Client: The target is putative peroxiredoxin bcp: MGEILEADKERKITLNVDDEAPLFCLKNGEDDDVCLKDFIGKKVVLYFYPKDNTPGCTIEACEFSANFDEFIAQNAVIIGVSPDSVKSHANFAAKQSLKHILLSDSDHEVSKLYGVWQVKKNYGREYLGVVRSTFVIDENGKICKIYKNVRAKDHAAKVLADLAK

The starting minibinder is: MSPEERIKATARAMARHYYRELRAGARVLNKMMDEAATMSGEDRRRKEREIRAVRRAHEAKINGLLEEMRAYKEANQ

Predicted structure:
């Protein structure tokens, strides 16, 4: 089991609205590099989730995908990020017929960069994991909305409704 | 495969193609912009005119893909 470091215990989301979104490149399910800078000129709904094929993460991904055309109408693209492998993402996306991009953050570095890789508790036992969070990044690469520690159900619809305002 | 499953598979394939083309055009433009940043004077201004032309063509292609996706959805609603 990995050692929980002091920095891990202190990590939280410190990004704010109007900050430049930290840039990164990660592999998608086809093992292609996908970089955040590839989406300048589009809004990016960047959501971090814990693990492929779990009930909550499946609900969230399917609800984002079901609203794909509506996000497009708001000039937005949807990108999901989790620690799962490229192969896991490919299988998850195919199984659920997901339209959007899933990116593999297997070393947790992008999740750390966004402050979402944190100490979590399960029956008093501490472990490291992704806190389900979403960042809306505007057409100029600036963060315009942050959703911290969200529940999966109805989250995609809430984000979409907020974009449509 | 049922007709409903074929419709979903085609819609997913169109969405994946849209993402691939969006990224491909962005990478070309980003490379051209990096090149322009190393230039000055008329060479840079000429490169920037080229970038604007490539950007217009890219945007036209992307808008065409979005229209195809919209038309497919309407035809199969």
């Amino acid at each position: 089991m990995g050692e929980i470091l002091e920095a891990d215990k202190e990590r939280k989301i410190t990004l704010n609205v109007d900050d430049e979104a930290p840039l990164f490149c990660l592999k998608n399910g086809e093992d292609d590099d996908v970089c955040l800078k590839d989406f300048i000129g589009k809004k990016v709904v960047l959501y971090f989730y814990p693990k492929d094929n779990t009930p909550g993460c499946t609900i969230e991904a399917c609800e984002f995908s079901a609203n794909f055309d509506e996000f497009i109408a708001q000039n937005a693209v949807i990108i999901g990020v989790s620690p799962d492998s490229v192969k896991s993402h490919a299988n998850f996306a195919a199984k659920q017929s997901l339209k959007h991009i899933l990116l593999s953050d297997s070393d947790h570095e992008v999740s750390k960069l966004y402050g979402v890789w944190q100490v979590k508790k399960n029956y008093g036992r501490e472990y490291l994991g992704v806190v389900r969070s979403t960042f809306v990044i505007d057409e100029n690469g600036k963060i315009c909305k942050i959703y911290k520690n969200v529940r999966a159900k109805d989250h995609a619809a809430k984000v979409l409704a907020d974009l449509a305002k | 495969m049922s007709p409903e499953e074929r419709i979903k598979a085609t819609a997913r394939a169109m969405a994946r193609h849209y993402y691939r083309e969006l990224r491909a055009g962005a990478r070309v433009l980003n490379k051209m912009m990096d090149e322009a940043a190393t230039m000055s004077g008329e060479d840079r201004r000429r490169k920037e005119r080229e970038i604007r032309a490539v950007r217009r063509a890219h945007e036209a292609k992307i808008n065409g893909l979005l229209e195809e996706m919209r038309a497919y959805k309407e035809a199969n609603q």

Where does it sit?

Consultant: Binder helix 1 lies across a patch formed by target F39, F68, I72, V77 and I101, bordered by acidic E30 and D38. Helix 2 adds contacts with target F68, D69 and I72. The structures are computed, and every binding effect is a prediction, not a measurement.

Client: Up, down or flat: binding after the binder edit R23N?

Consultant: Sharply down, by prediction. Binder R23 rests against target V34, D38 and F39. Asparagine keeps the hydrogen bond to the target D33 backbone but loses that packing, and binder Y19 leaves target F39. New polar contacts with target K37 and D38 apparently cannot replace arginine's reach.

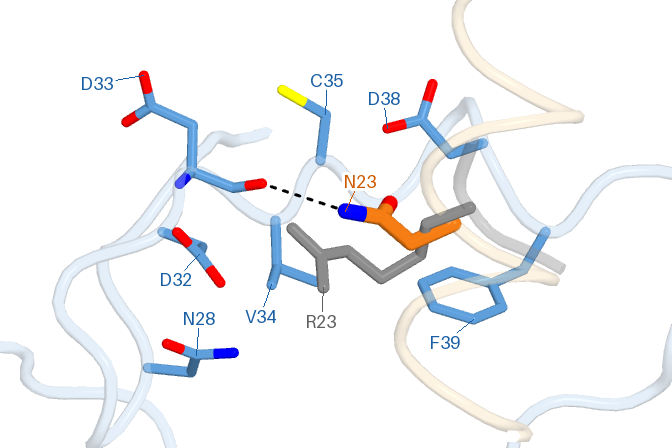
R23N near target D33, V34, D38 and F39, with the old side chain gray, the new one orange and target residues blue. In every panel, a dashed line is a polar contact in that particular model; the description keeps to bonds found in a majority of the models.

Client: What happens to binding in the A15G/L22R/R23M/R27M mutant?

Consultant: It likely falls steeply. No reliable bound arrangement emerges, so the new contacts are unknown. Plausible costs include putting a charge where binder L22 meets target F39 and K42, and removing arginines near target D38, but no edit can be singled out.

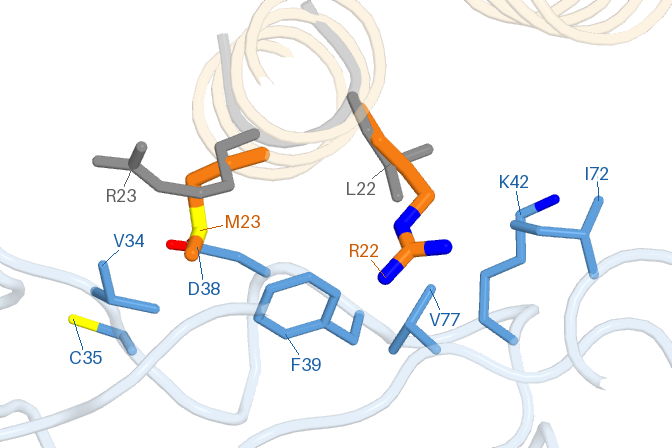
R23M and L22R, overlaid on the earlier design's pose, near target V34, D38, F39 and K42.

Client: Would E50Q outcompete the current lead?

Consultant: Plausibly not; their predicted binding is evenly matched. Neither side chain at this helix 2 position keeps contact with the target.

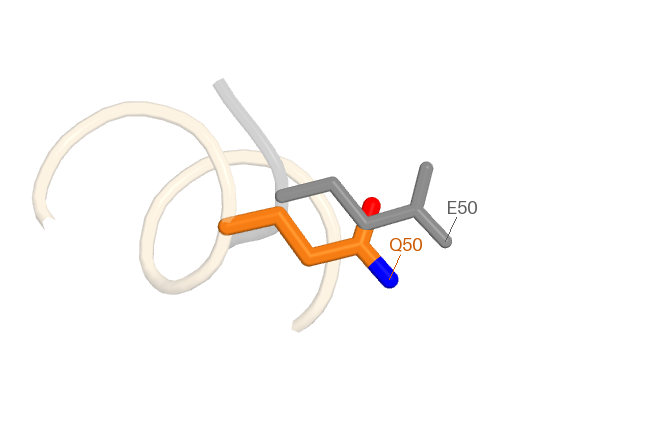
E50Q, with no target residue close enough to draw.

Client: What is the expected outcome of A26K?

Consultant: Likely comparable binding. On helix 1, lysine keeps alanine's contact with target D38 and also reaches I40, to no evident benefit. The starting design remains the current lead.

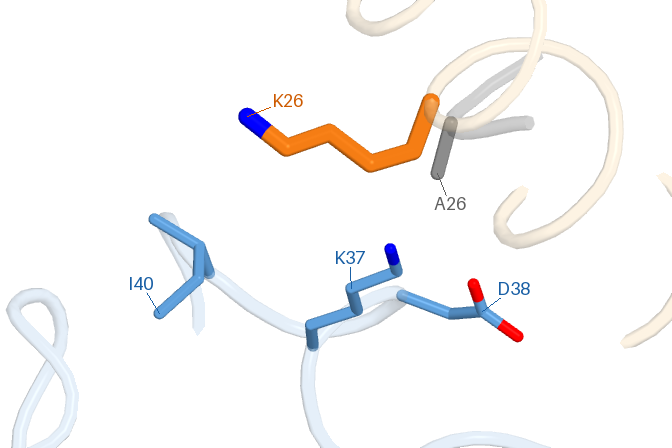
A26K beside target K37, D38 and I40.

Client: Up, down or flat after L66I?

Consultant: Up, in the prediction, making this the current lead. Both side chains sit against target I72 from helix 2, and binder R16 now leans on target E30. Isoleucine's branching may fit this hydrophobic spot better, though the contacts do not settle why.

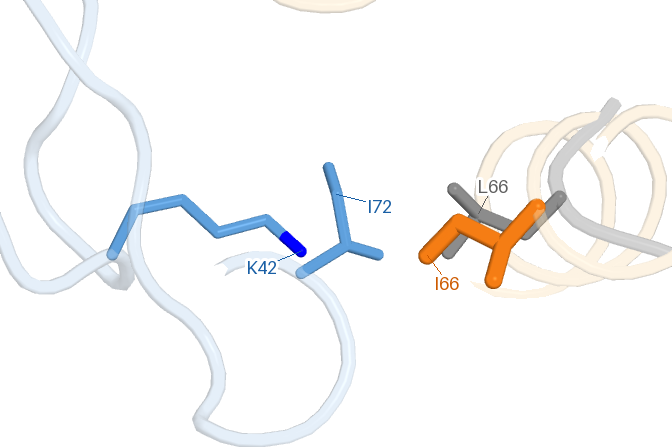
L66I beside target K42 and I72.

Client: What happens when A15I is added?

Consultant: Binding likely rises, and the edit carries forward. Like alanine, isoleucine meets target F68 and K99 from helix 1, perhaps filling the space more fully. Binder Y19 gains a hydrogen bond to the target K99 backbone, and binder R23 a salt bridge to target D32. Against that, binder R12 loses packing with target A93, S97 and L98, and binder K73 nears the like charge of target K99.

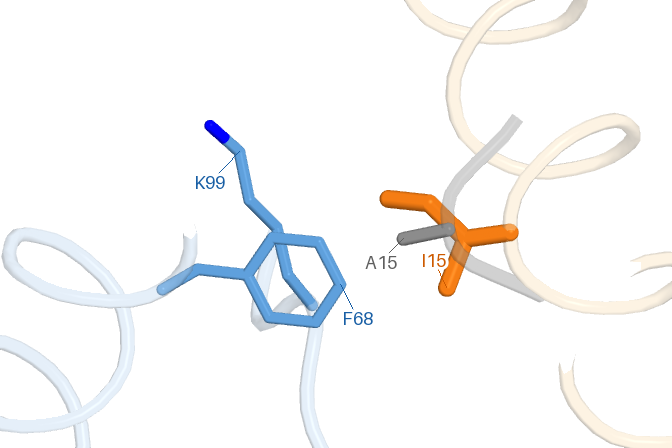
A15I beside target F68 and K99.

Client: Would Y19H beat the current lead for the target?

Consultant: Probably not; they are predicted to be level, so tyrosine stays. Histidine keeps the contact with target I101 and trades the target K99 hydrogen bond for packing against F68, while binder Y18 picks up target I72. The smaller ring seems an even exchange.

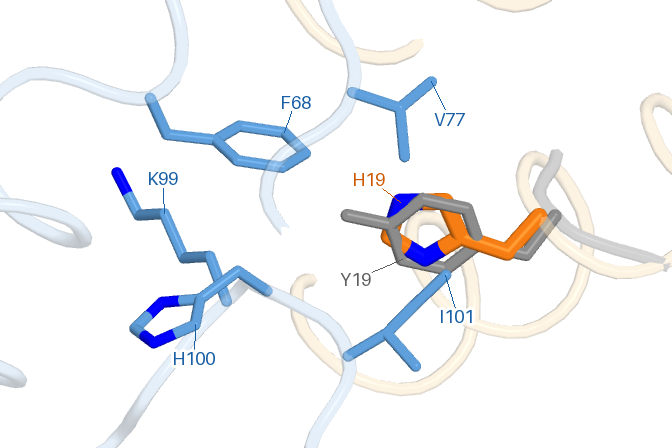
Y19H among target F68, K99, H100 and I101.

Client: How is I15A/Y19H/A26G/Y72H expected to compare?

Consultant: Binding is likely improved, and this mutant becomes the current lead. Binder A15 still meets target F68 and K99, while binder H19 nestles against target F68, H100 and I101. Binder G26 only grazes the target, and H72 makes no lasting contact. Binder R12 settles onto target A94, S97 and L98, and binder K73 no longer crowds the charge of target K99. Those shifts may explain the gain, but it belongs to the combination, since A15I alone helps and Y19H alone is neutral.

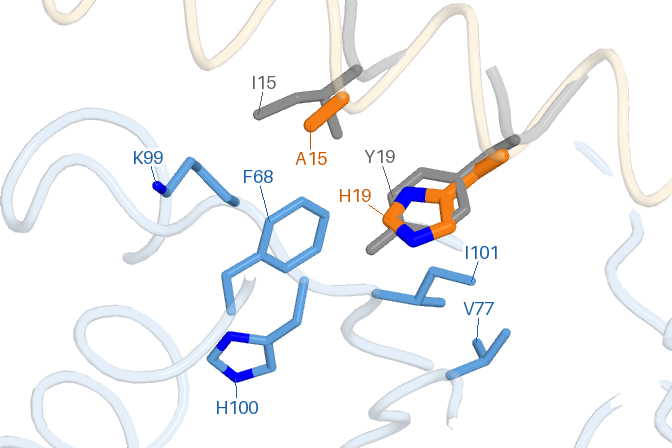
Y19H and I15A near target F68, K99, H100 and I101.

Client: Up, down or flat with A15Y/H19F/G26V/N30Y?

Consultant: Predicted binding is far down. Locally, contacts hold: binder Y15 meets target F68 and K99, binder F19 adds target V77, binder V26 meets target D38, and binder Y30 keeps a hydrogen bond to the target K37 backbone. However, binder R12 loses its hydrogen bond and packing with target L98, and binder M69 leaves target F68. The combined bulk on helix 1 may unseat them.

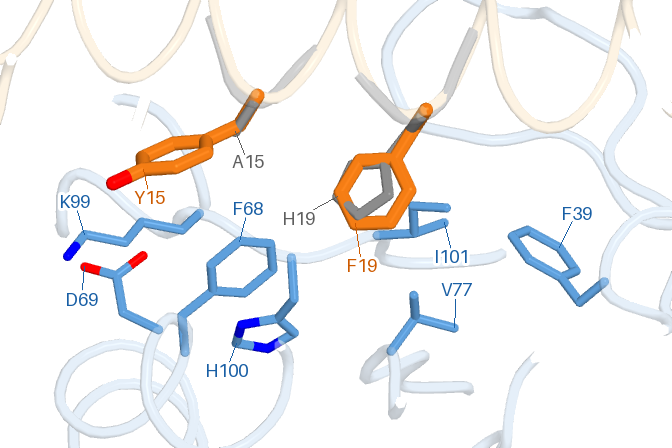
H19F and A15Y near target F68, V77, K99 and I101.

Client: What does R55A do to binding?

Consultant: It likely stays put. This helix 2 arginine only brushes target I40, so alanine appears to give up little.

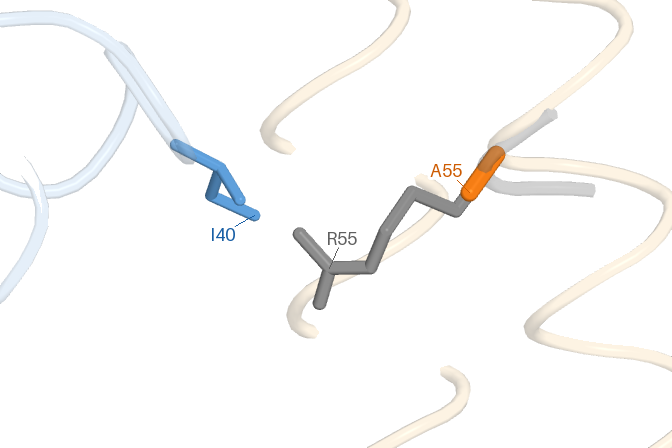
R55A near target I40.

Client: Would K73I outcompete the current lead?

Consultant: Plausibly not; the prediction is a tie. On helix 2, a salt bridge to target D69 becomes packing against the same residue, and binder M69 slips off target F68. That charge pair seems replaceable.

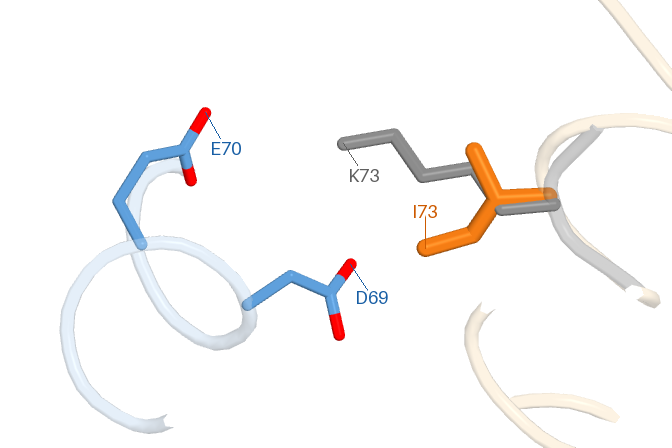
K73I beside target D69 and E70.

Client: What should I expect from R27K?

Consultant: Likely similar binding. Lysine loses the hydrogen bond from helix 1 to the target D33 backbone but keeps the packing and salt bridge with target D38. Binder K73 also pairs with target E70. Either positive side chain appears to serve.

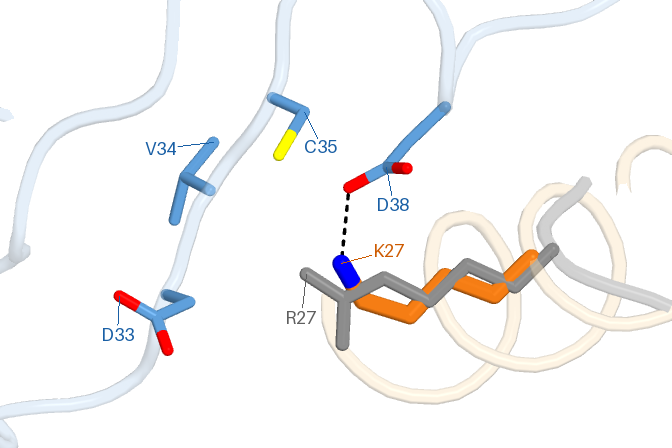
R27K near target D33 and D38.

Client: Up, down or flat for A11E/G25R/N30R/M69L?

Consultant: Down, as modelled. Binder E11 only skims target K99, and binder R25 has no steady partner. Binder R30 lies against target K37 and I40 but lacks asparagine's hydrogen bond to the K37 backbone. Binder L69 scarcely reaches target F68, where methionine rests. Either loss could matter, and this mutant cannot separate them.

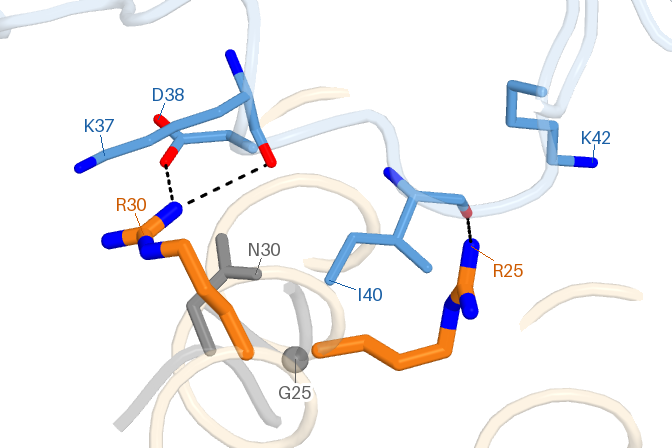
N30R and G25R with target K37, D38, I40 and K42.

Client: What happens to binding with E59A?

Consultant: It likely holds steady. Neither residue engages the target from this part of helix 2, which probably explains why the charge is dispensable.

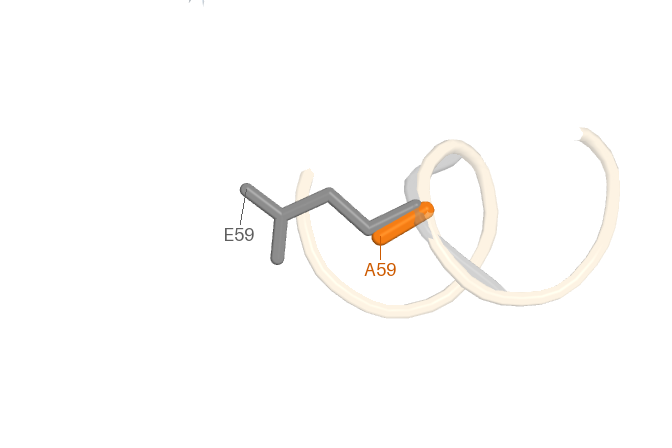
E59A, with no target residue near enough to show.

Client: Would R27Y/M33D/R55M/M69W win against the current lead?

Consultant: No, it is predicted to lose by a wide margin. Binder Y27 gives up the salt bridge to target D38 and the hydrogen bond to the target D33 backbone. Binder positions 33 and 55 lose only glancing contact with target I40. Binder W69 spreads over target F68, D69 and K99, hydrogen bonding to D69, and binder R20 pairs with target E30. Despite those additions, removing positive charge and adding aspartate near an acidic surface may hurt, as may tryptophan's bulk.

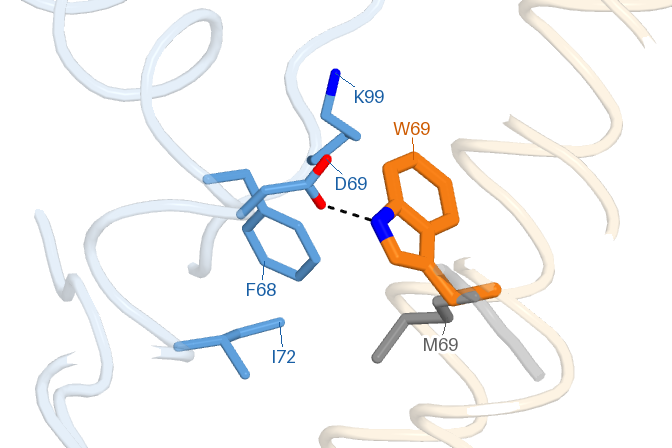
M69W among target F68, D69, I72 and K99.

Client: Which design is best overall?

Consultant: The one carrying Y19H/A26G/L66I/Y72H, predicted to bind far better than the start: MSPEERIKATARAMARHYHRELRAGGRVLNKMMDEAATMSGEDRRRKEREIRAVRRAHEAKINGLIEEMRAHKEANQ

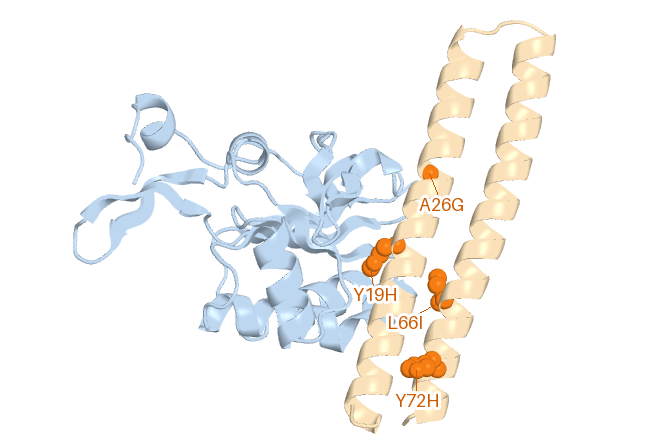
The final complex, with the target pale blue, the binder pale orange and side chains that differ from the start as orange spheres.

Client: So what does this target want from a binder?

Consultant: The predictions favor moderately sized side chains over its hydrophobic patch. That means alanine or isoleucine at binder 15, depending on its neighbors, and histidine or tyrosine at 19, near target F68 and I101. Binder L22 covers target F39, binder M69 covers target F68, and binder Y18 and I66 meet target I72, with isoleucine preferred to leucine at 66.

Facing target D32 and D38, they favor long, positive side chains: arginine at binder 23, and arginine or lysine at 27. Binder R12 and N30 secure the edges through hydrogen bonds to the target backbone at L98 and K37. Binder 50, 55, 59 and 73 tolerate the edits tried.

Avoid shortening binder R23 to asparagine. With less certainty, because those edits come in groups, also avoid piling bulk onto helix 1, removing the charge at binder 27 or replacing binder M69.